Mutational analysis of a nanobody against a phage gp6-like head-tail connector protein

Target, phage gp6-like head-tail connector protein: MCSNKLLDKKPLSVPDQEPVDLESVKEFMNVDFDEKNNTISSLIIAARTLLEDKYDIGIVKKRLQVVVDNSCGGIELPGFPVSNISAVDKDGAVVDLNTIGGDVVYVESPCSCYLKISYDSGYEIADVPEVYKTAIKEQVTWMFSNLNDVEVAKTIAPLAEVNLLPYRRNGFGVFL

Starting nanobody, numbered sequentially along the chain: EVQLVESGGGLVQAGGSLRLSCVASGIDVENALMAWYRQPPGNERDWVATIVGDLTQYADSVKGRFTVSRDNAKNTLYLQMNSLEPEDTATYYCWDVVNDIWGQGTLVTVSS

Folding the sequences together gives this model.
Amino acid sequence: MCSNKLLDKKPLSVPDQEPVDLESVKEFMNVDFDEKNNTISSLIIAARTLLEDKYDIGIVKKRLQVVVDNSCGGIELPGFPVSNISAVDKDGAVVDLNTIGGDVVYVESPCSCYLKISYDSGYEIADVPEVYKTAIKEQVTWMFSNLNDVEVAKTIAPLAEVNLLPYRRNGFGVFL
Amino acid sequence: EVQLVESGGGLVQAGGSLRLSCVASGIDVENALMAWYRQPPGNERDWVATIVGDLTQYADSVKGRFTVSRDNAKNTLYLQMNSLEPEDTATYYCWDVVNDIWGQGTLVTVSS
Repeated sequence: MCSNKLLDKKPLSVPDQEPVDLESVKEFMNVDFDEKNNTISSLIIAARTLLEDKYDIGIVKKRLQVVVDNSCGGIELPGFPVSNISAVDKDGAVVDLNTIGGDVVYVESPCSCYLKISYDSGYEIADVPEVYKTAIKEQVTWMFSNLNDVEVAKTIAPLAEVNLLPYRRNGFGVFL
Repeated sequence: EVQLVESGGGLVQAGGSLRLSCVASGIDVENALMAWYRQPPGNERDWVATIVGDLTQYADSVKGRFTVSRDNAKNTLYLQMNSLEPEDTATYYCWDVVNDIWGQGTLVTVSS
């Protein structure tokens, strides 16, 4: 009997580039020197990752894989928007999925107690919404200003939250 | 999944040195916002050091004695601890700040 659990979630790829470049972030932060360039570049990655995790969204396209112990109900895939969805069972055999709303997938009867689902999460760089790019810049600014207090640095920047709260997803879910 | 495994702790005499390691999987430490924390016996965790890009920052109590570094080829974060004092006795943790993942910790005991 299946337990209706997310058993695993992992990236299968990393983004080749970030949706904002170093110079645009430096301009946003009013930084006109170069000695912090590596740090700001690392913070762009950190900020994008934090926002994707906190809001359960995909900002930049990457391949994800989830393993679930139930296919009887609808499964909401994390990291919306999602595309190129495929699944295999425990033996590696292809399982056909039906979709609702683009990100809820299911297998009709018979149910599967094991399903490995692979899919693309996020936008192509050219298609990343401007509100996401602005939120990243706000988050980098927040992190950079608070590096001596890491508990604060890991929180969501207030302006980033205002911009992203309407886009928040609830994460993995199983629906009947 | 992201995992962090600390090692290198042990018993050392005051004035001695230790190097702690934090081996990461599921992330690249090169681009990560990483921190070291320590928890003295019976106390809360205290910040020790932060590293992101080329920037390092240290708590005043360890500045000049501790150095954070990383080896990207081994995906490992290091904490070099010199001139150890009994007050440095604690369990030391590495932390992937963005993913909010802590290692299991490694105990450092500094005897006088």

All structures and binding outcomes reported here were computed rather than measured.

With W95S and D100W together, the binder was predicted to grip the target less well. In the starting design, W95 in CDR3 lay against target V150, E151 and K154, and binder D100 formed a salt bridge with K154. The variant could not be placed reliably on the target. Losing either the large aromatic surface or the charge pair could have been responsible, and the starting design remained the current lead.

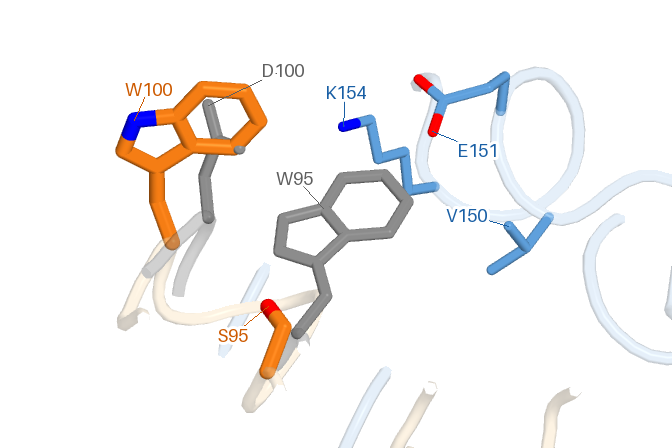
W95S and D100W near target V150, E151 and K154, with old side chains in gray, new ones in orange and target residues in blue. Only one of the repeated predictions is pictured each time, with dashes for its possible hydrogen bonds; only those that persist from model to model count as bonds in the text.

V52H, in CDR2, was modelled as far worse than the current lead. The valine had rested against target L43 and L147 while its backbone hydrogen-bonded to T39. With histidine, no dependable binding pose emerged, suggesting that a larger, polar ring fitted poorly between the target's leucines.

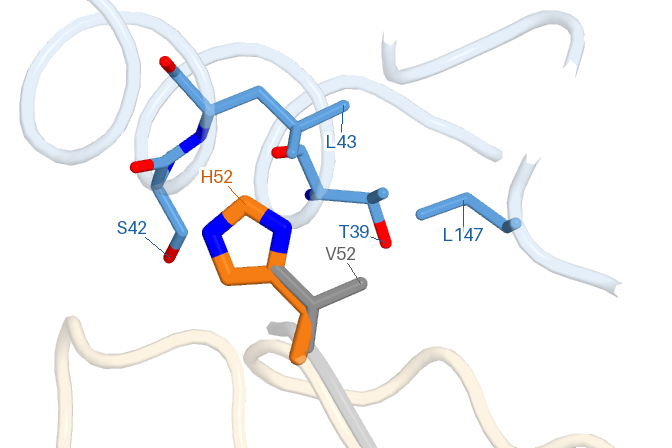
V52H, overlaid on the earlier design's pose, with target T39, S42, L43 and L147.

For Q57K, also in CDR2, the prediction was an improvement. The glutamine had contacted target L147 and N148 and hydrogen-bonded to the N148 backbone. Lysine kept the contacts without the hydrogen bond, and binder framework residue W47 now reached N148. The bond was evidently dispensable, and the gain may have come from a slightly different fit around this target loop. The variant became the current lead.

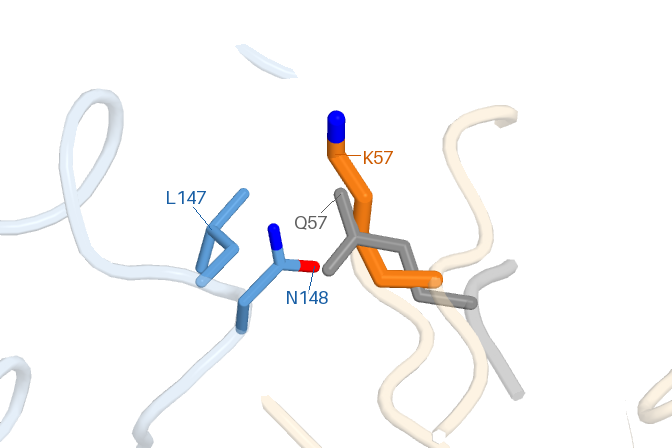
Q57K beside target L147 and N148.

The predicted interaction suffered with D54F. In CDR2 of the current lead, D54 hydrogen-bonded to target N38 through its side chain and to T39 through its backbone. Phenylalanine stayed against N38 and made backbone hydrogen bonds to both residues, while binder N31 gained a bond to target S42. These apparently did not compensate for replacing a polar side chain beside an asparagine, and the mutation was dropped.

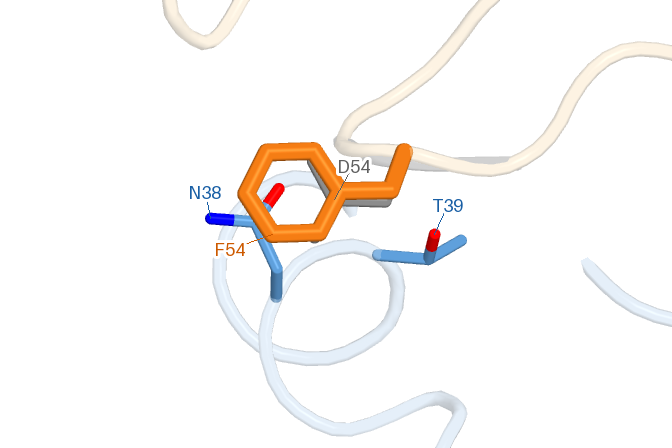
D54F beside target N38 and T39.

G53R gave a large loss in predicted affinity. The CDR2 glycine had only grazed target N38, T39 and S42, yet the arginine variant had no reliable placement. Such light contact may have reflected a close approach of the loop that left no room for a long side chain. Glycine was kept.

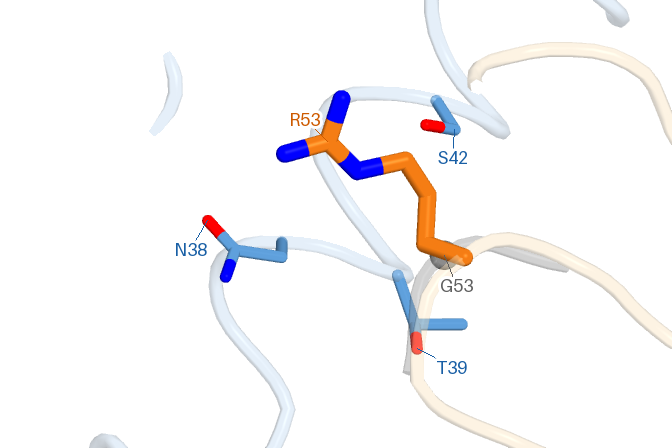
G53R near target N38, T39 and S42.

With K57V, the modelled grip was about the same. Lysine had touched target L147 and N148, whereas the shorter valine touched only N148. Neither the positive charge nor the reach to L147 therefore seemed essential at this position. The current lead kept K57.

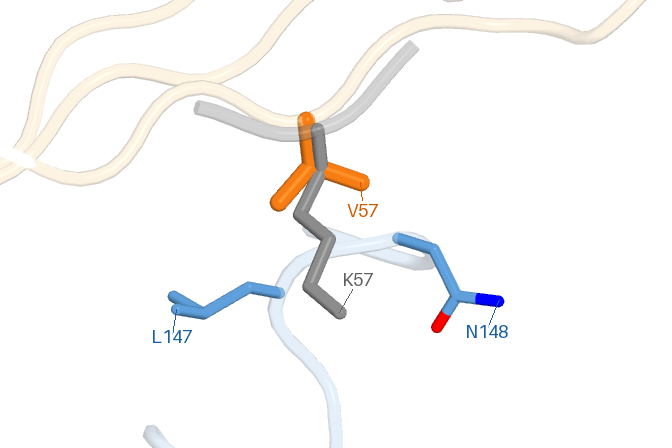
K57V beside target L147 and N148.

V98G was computed to be far worse than the current lead. In CDR3, V98 had sat against A46, T49 and L50, a largely nonpolar patch on a target helix. Without that side chain, the model found no convincing complex. Glycine probably left the patch uncovered and may also have loosened the loop, so valine was retained.

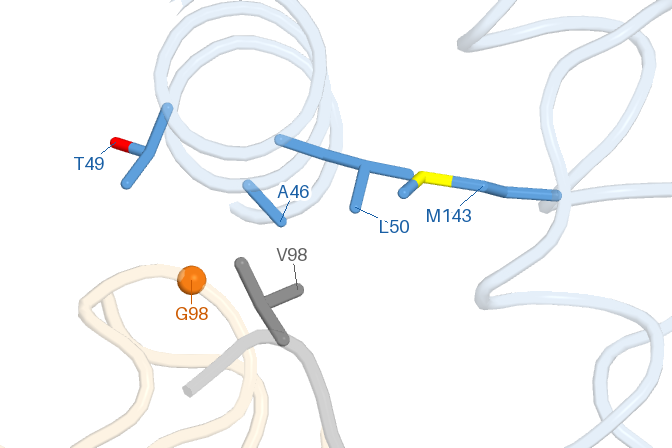
V98G near target A46, T49, L50 and M143.

The predicted verdict on N31T, in CDR1, was favorable. Both asparagine and threonine lay against target I45, so the contacts alone did not explain the gain. Threonine's methyl group may simply have been a better partner for isoleucine than a polar amide was. N31T joined Q57K in the current lead.

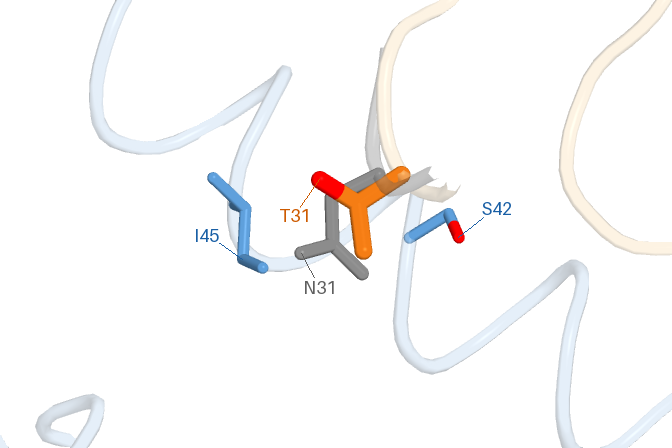
N31T beside target S42 and I45.

The modelled interaction suffered greatly when L33G and G53S were introduced together. Binder L33, in CDR1, had made only marginal contact with target L147, as G53 had with N38, T39 and S42. The variant yielded no trustworthy pose. It removed bulk in one loop and added it in another, and this comparison could not apportion the loss. Neither mutation was carried forward.

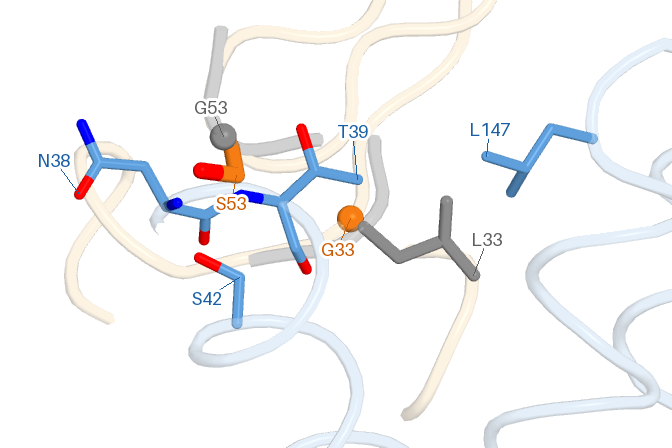
L33G and G53S, overlaid on the earlier design's pose, with target N38, T39, S42 and L147.

M34L, in CDR1, led to a loss in predicted affinity. Neither methionine nor leucine made lasting contact with the target, and binder T31 even gained a backbone hydrogen bond to target S42. The contacts did not account for the result, although an indirect effect on the support of CDR1 was possible. Methionine stayed.

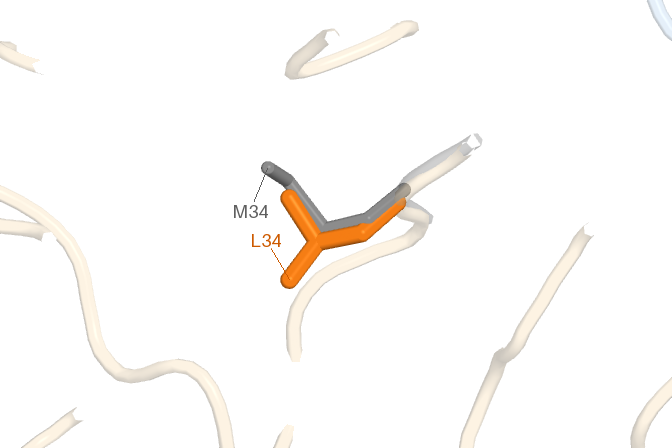
M34L, with no target residue close enough to be drawn.

With W95D, the binder was expected to hold the target less tightly. In the current lead, the tryptophan covered target V150 and K154, whereas aspartate scarcely reached V150. A new hydrogen bond from binder framework residue Y37 to target E151 did not make up the difference. The large ring probably mattered for covering nonpolar surface, consistent with the earlier variant containing W95S, and it was retained.

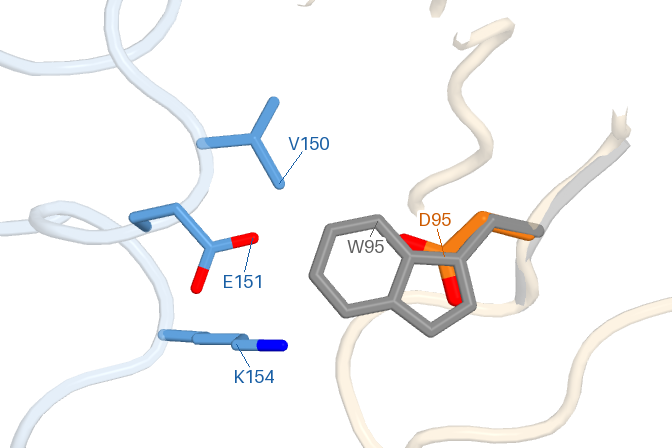
W95D near target V150, E151 and K154.

D54Y was predicted to be worse than the current lead. Tyrosine remained against target N38 and bonded to it through the backbone, but lost aspartate's side-chain hydrogen bond to N38 and its backbone bond to T39. Binder V52 gained contact with T39. Both aromatic replacements had now given up the side-chain bond and fared worse, suggesting a preference for a small polar group. D54 was kept.

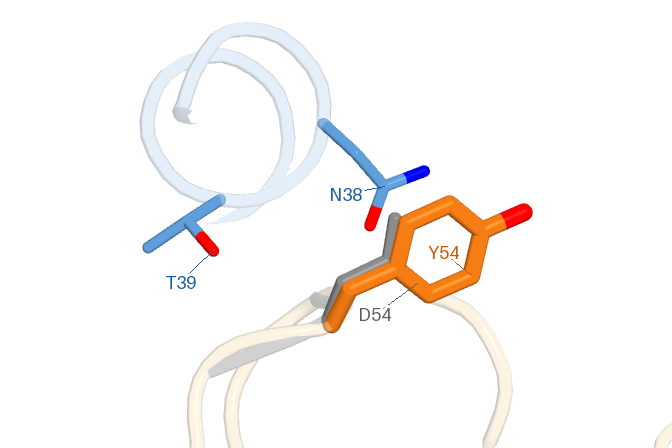
D54Y beside target N38 and T39.

G53S on its own was, in the model, strongly detrimental. Serine pressed against target N38, which glycine had only brushed, and binder L55 came to touch target K36. Meanwhile, binder D54 and L55 lost their backbone hydrogen bonds to target T39, and binder T31 lost contact with target I45. Even a small side chain thus appeared to displace CDR2, in line with G53R. This mutation alone could have accounted for the loss seen when it was paired with L33G, and glycine again stayed.

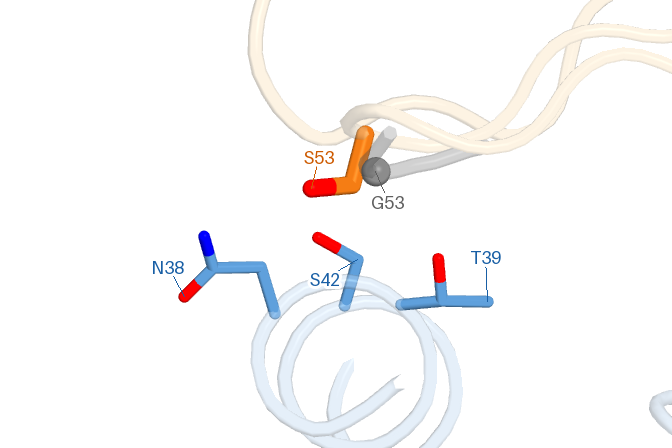
G53S near target N38, T39 and S42.

The predicted interaction benefited from N99R, in CDR3. Arginine, like asparagine, made only slight contact with target T49, so the site itself offered no clear explanation. Elsewhere, binder Y37 gained a hydrogen bond to target E151, and binder K57 lay against target N148. The effect may have been indirect, although the same Y37 bond had not rescued W95D. N99R was added to the current lead.

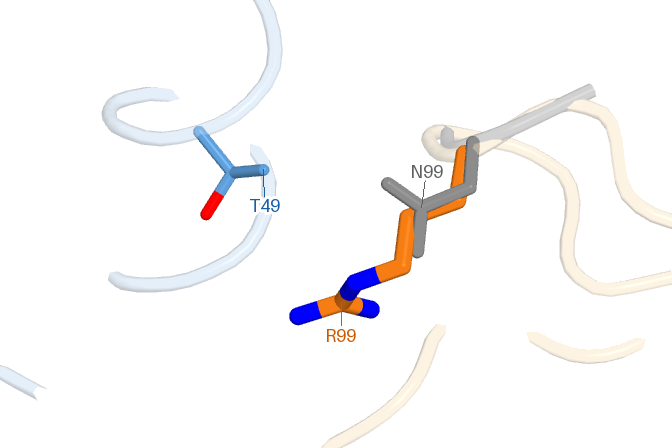
N99R near target T49.

L33F and L55D together gave a gain in predicted affinity. Where L33 had hardly reached target L147, phenylalanine nestled against L43, A46, V150 and A153, bridging nonpolar faces of the target's helices. In CDR2, L55 had touched target T39 and L147, with a backbone hydrogen bond to T39. Aspartate kept those contacts, bonded to T39 through its side chain instead, and formed a salt bridge with target K36. Binder Y37 also gained contact with target V150, while binder W47 left N148. Both mutations made chemical sense, but their contributions were not separated. The variant became the current lead.

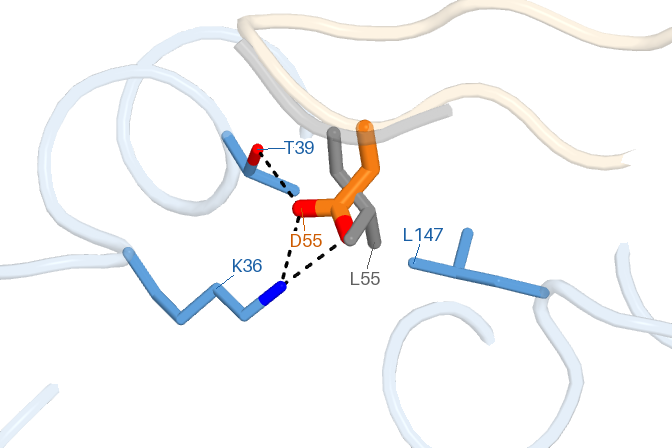
L55D beside target K36, T39 and L147.

With D55T, the predicted grip was essentially unchanged. Threonine replaced the salt bridge to target K36 with a hydrogen bond, bonded to T39 through both side chain and backbone, and kept contact with L147. A short hydrogen-bonding residue therefore seemed sufficient, with or without a negative charge. The current lead kept D55.

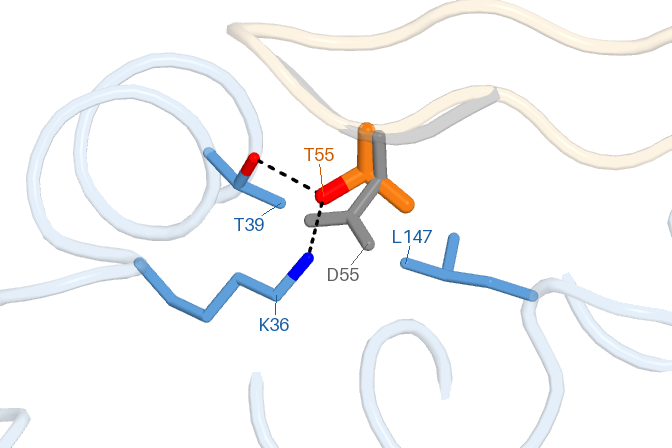
D55T beside target K36, T39 and L147.

The best design overall carried N31T, L33F, L55D, Q57K and N99R. It was predicted to bind far better than the starting nanobody, and its interface was modelled with confidence.

Final sequence: EVQLVESGGGLVQAGGSLRLSCVASGIDVETAFMAWYRQPPGNERDWVATIVGDDTKYADSVKGRFTVSRDNAKNTLYLQMNSLEPEDTATYYCWDVVRDIWGQGTLVTVSS

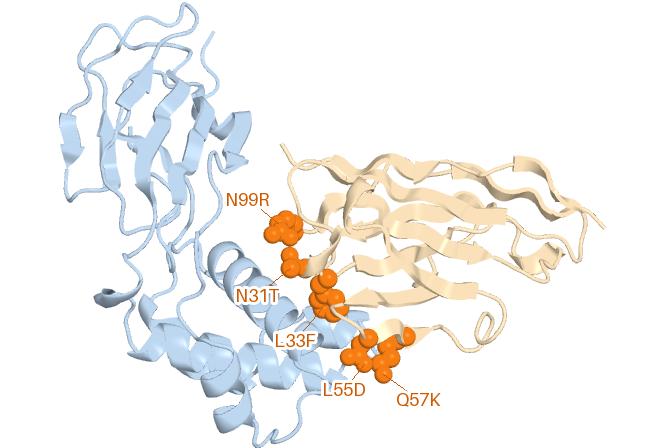
The final complex, with the target in pale blue, the binder in pale orange and the side chains that differ from the start as orange spheres.

Taken together, the predictions favored nonpolar coverage of the target's helices. On the binder, this meant V52 against target L43 and L147, V98 against A46, T49 and L50, and the large W95 ring against V150 and K154. Binder F33 contacted the patch formed by target L43, A46, V150 and A153, although it was tested only alongside L55D. Threonine was preferred to asparagine at binder position 31, opposite target I45.

Around target K36, N38 and T39, the predictions favored a closely fitting CDR2, with glycine at 53, aspartate at 54, and aspartate or threonine at 55. Binder position 57, beside target N148, accepted lysine or valine, and arginine was favored at 99 for reasons that remained unclear. The predictions argued against adding a side chain at binder position 53, histidine at 52, aromatic rings at 54, leucine at 34, and stripping nonpolar bulk from 95 or 98.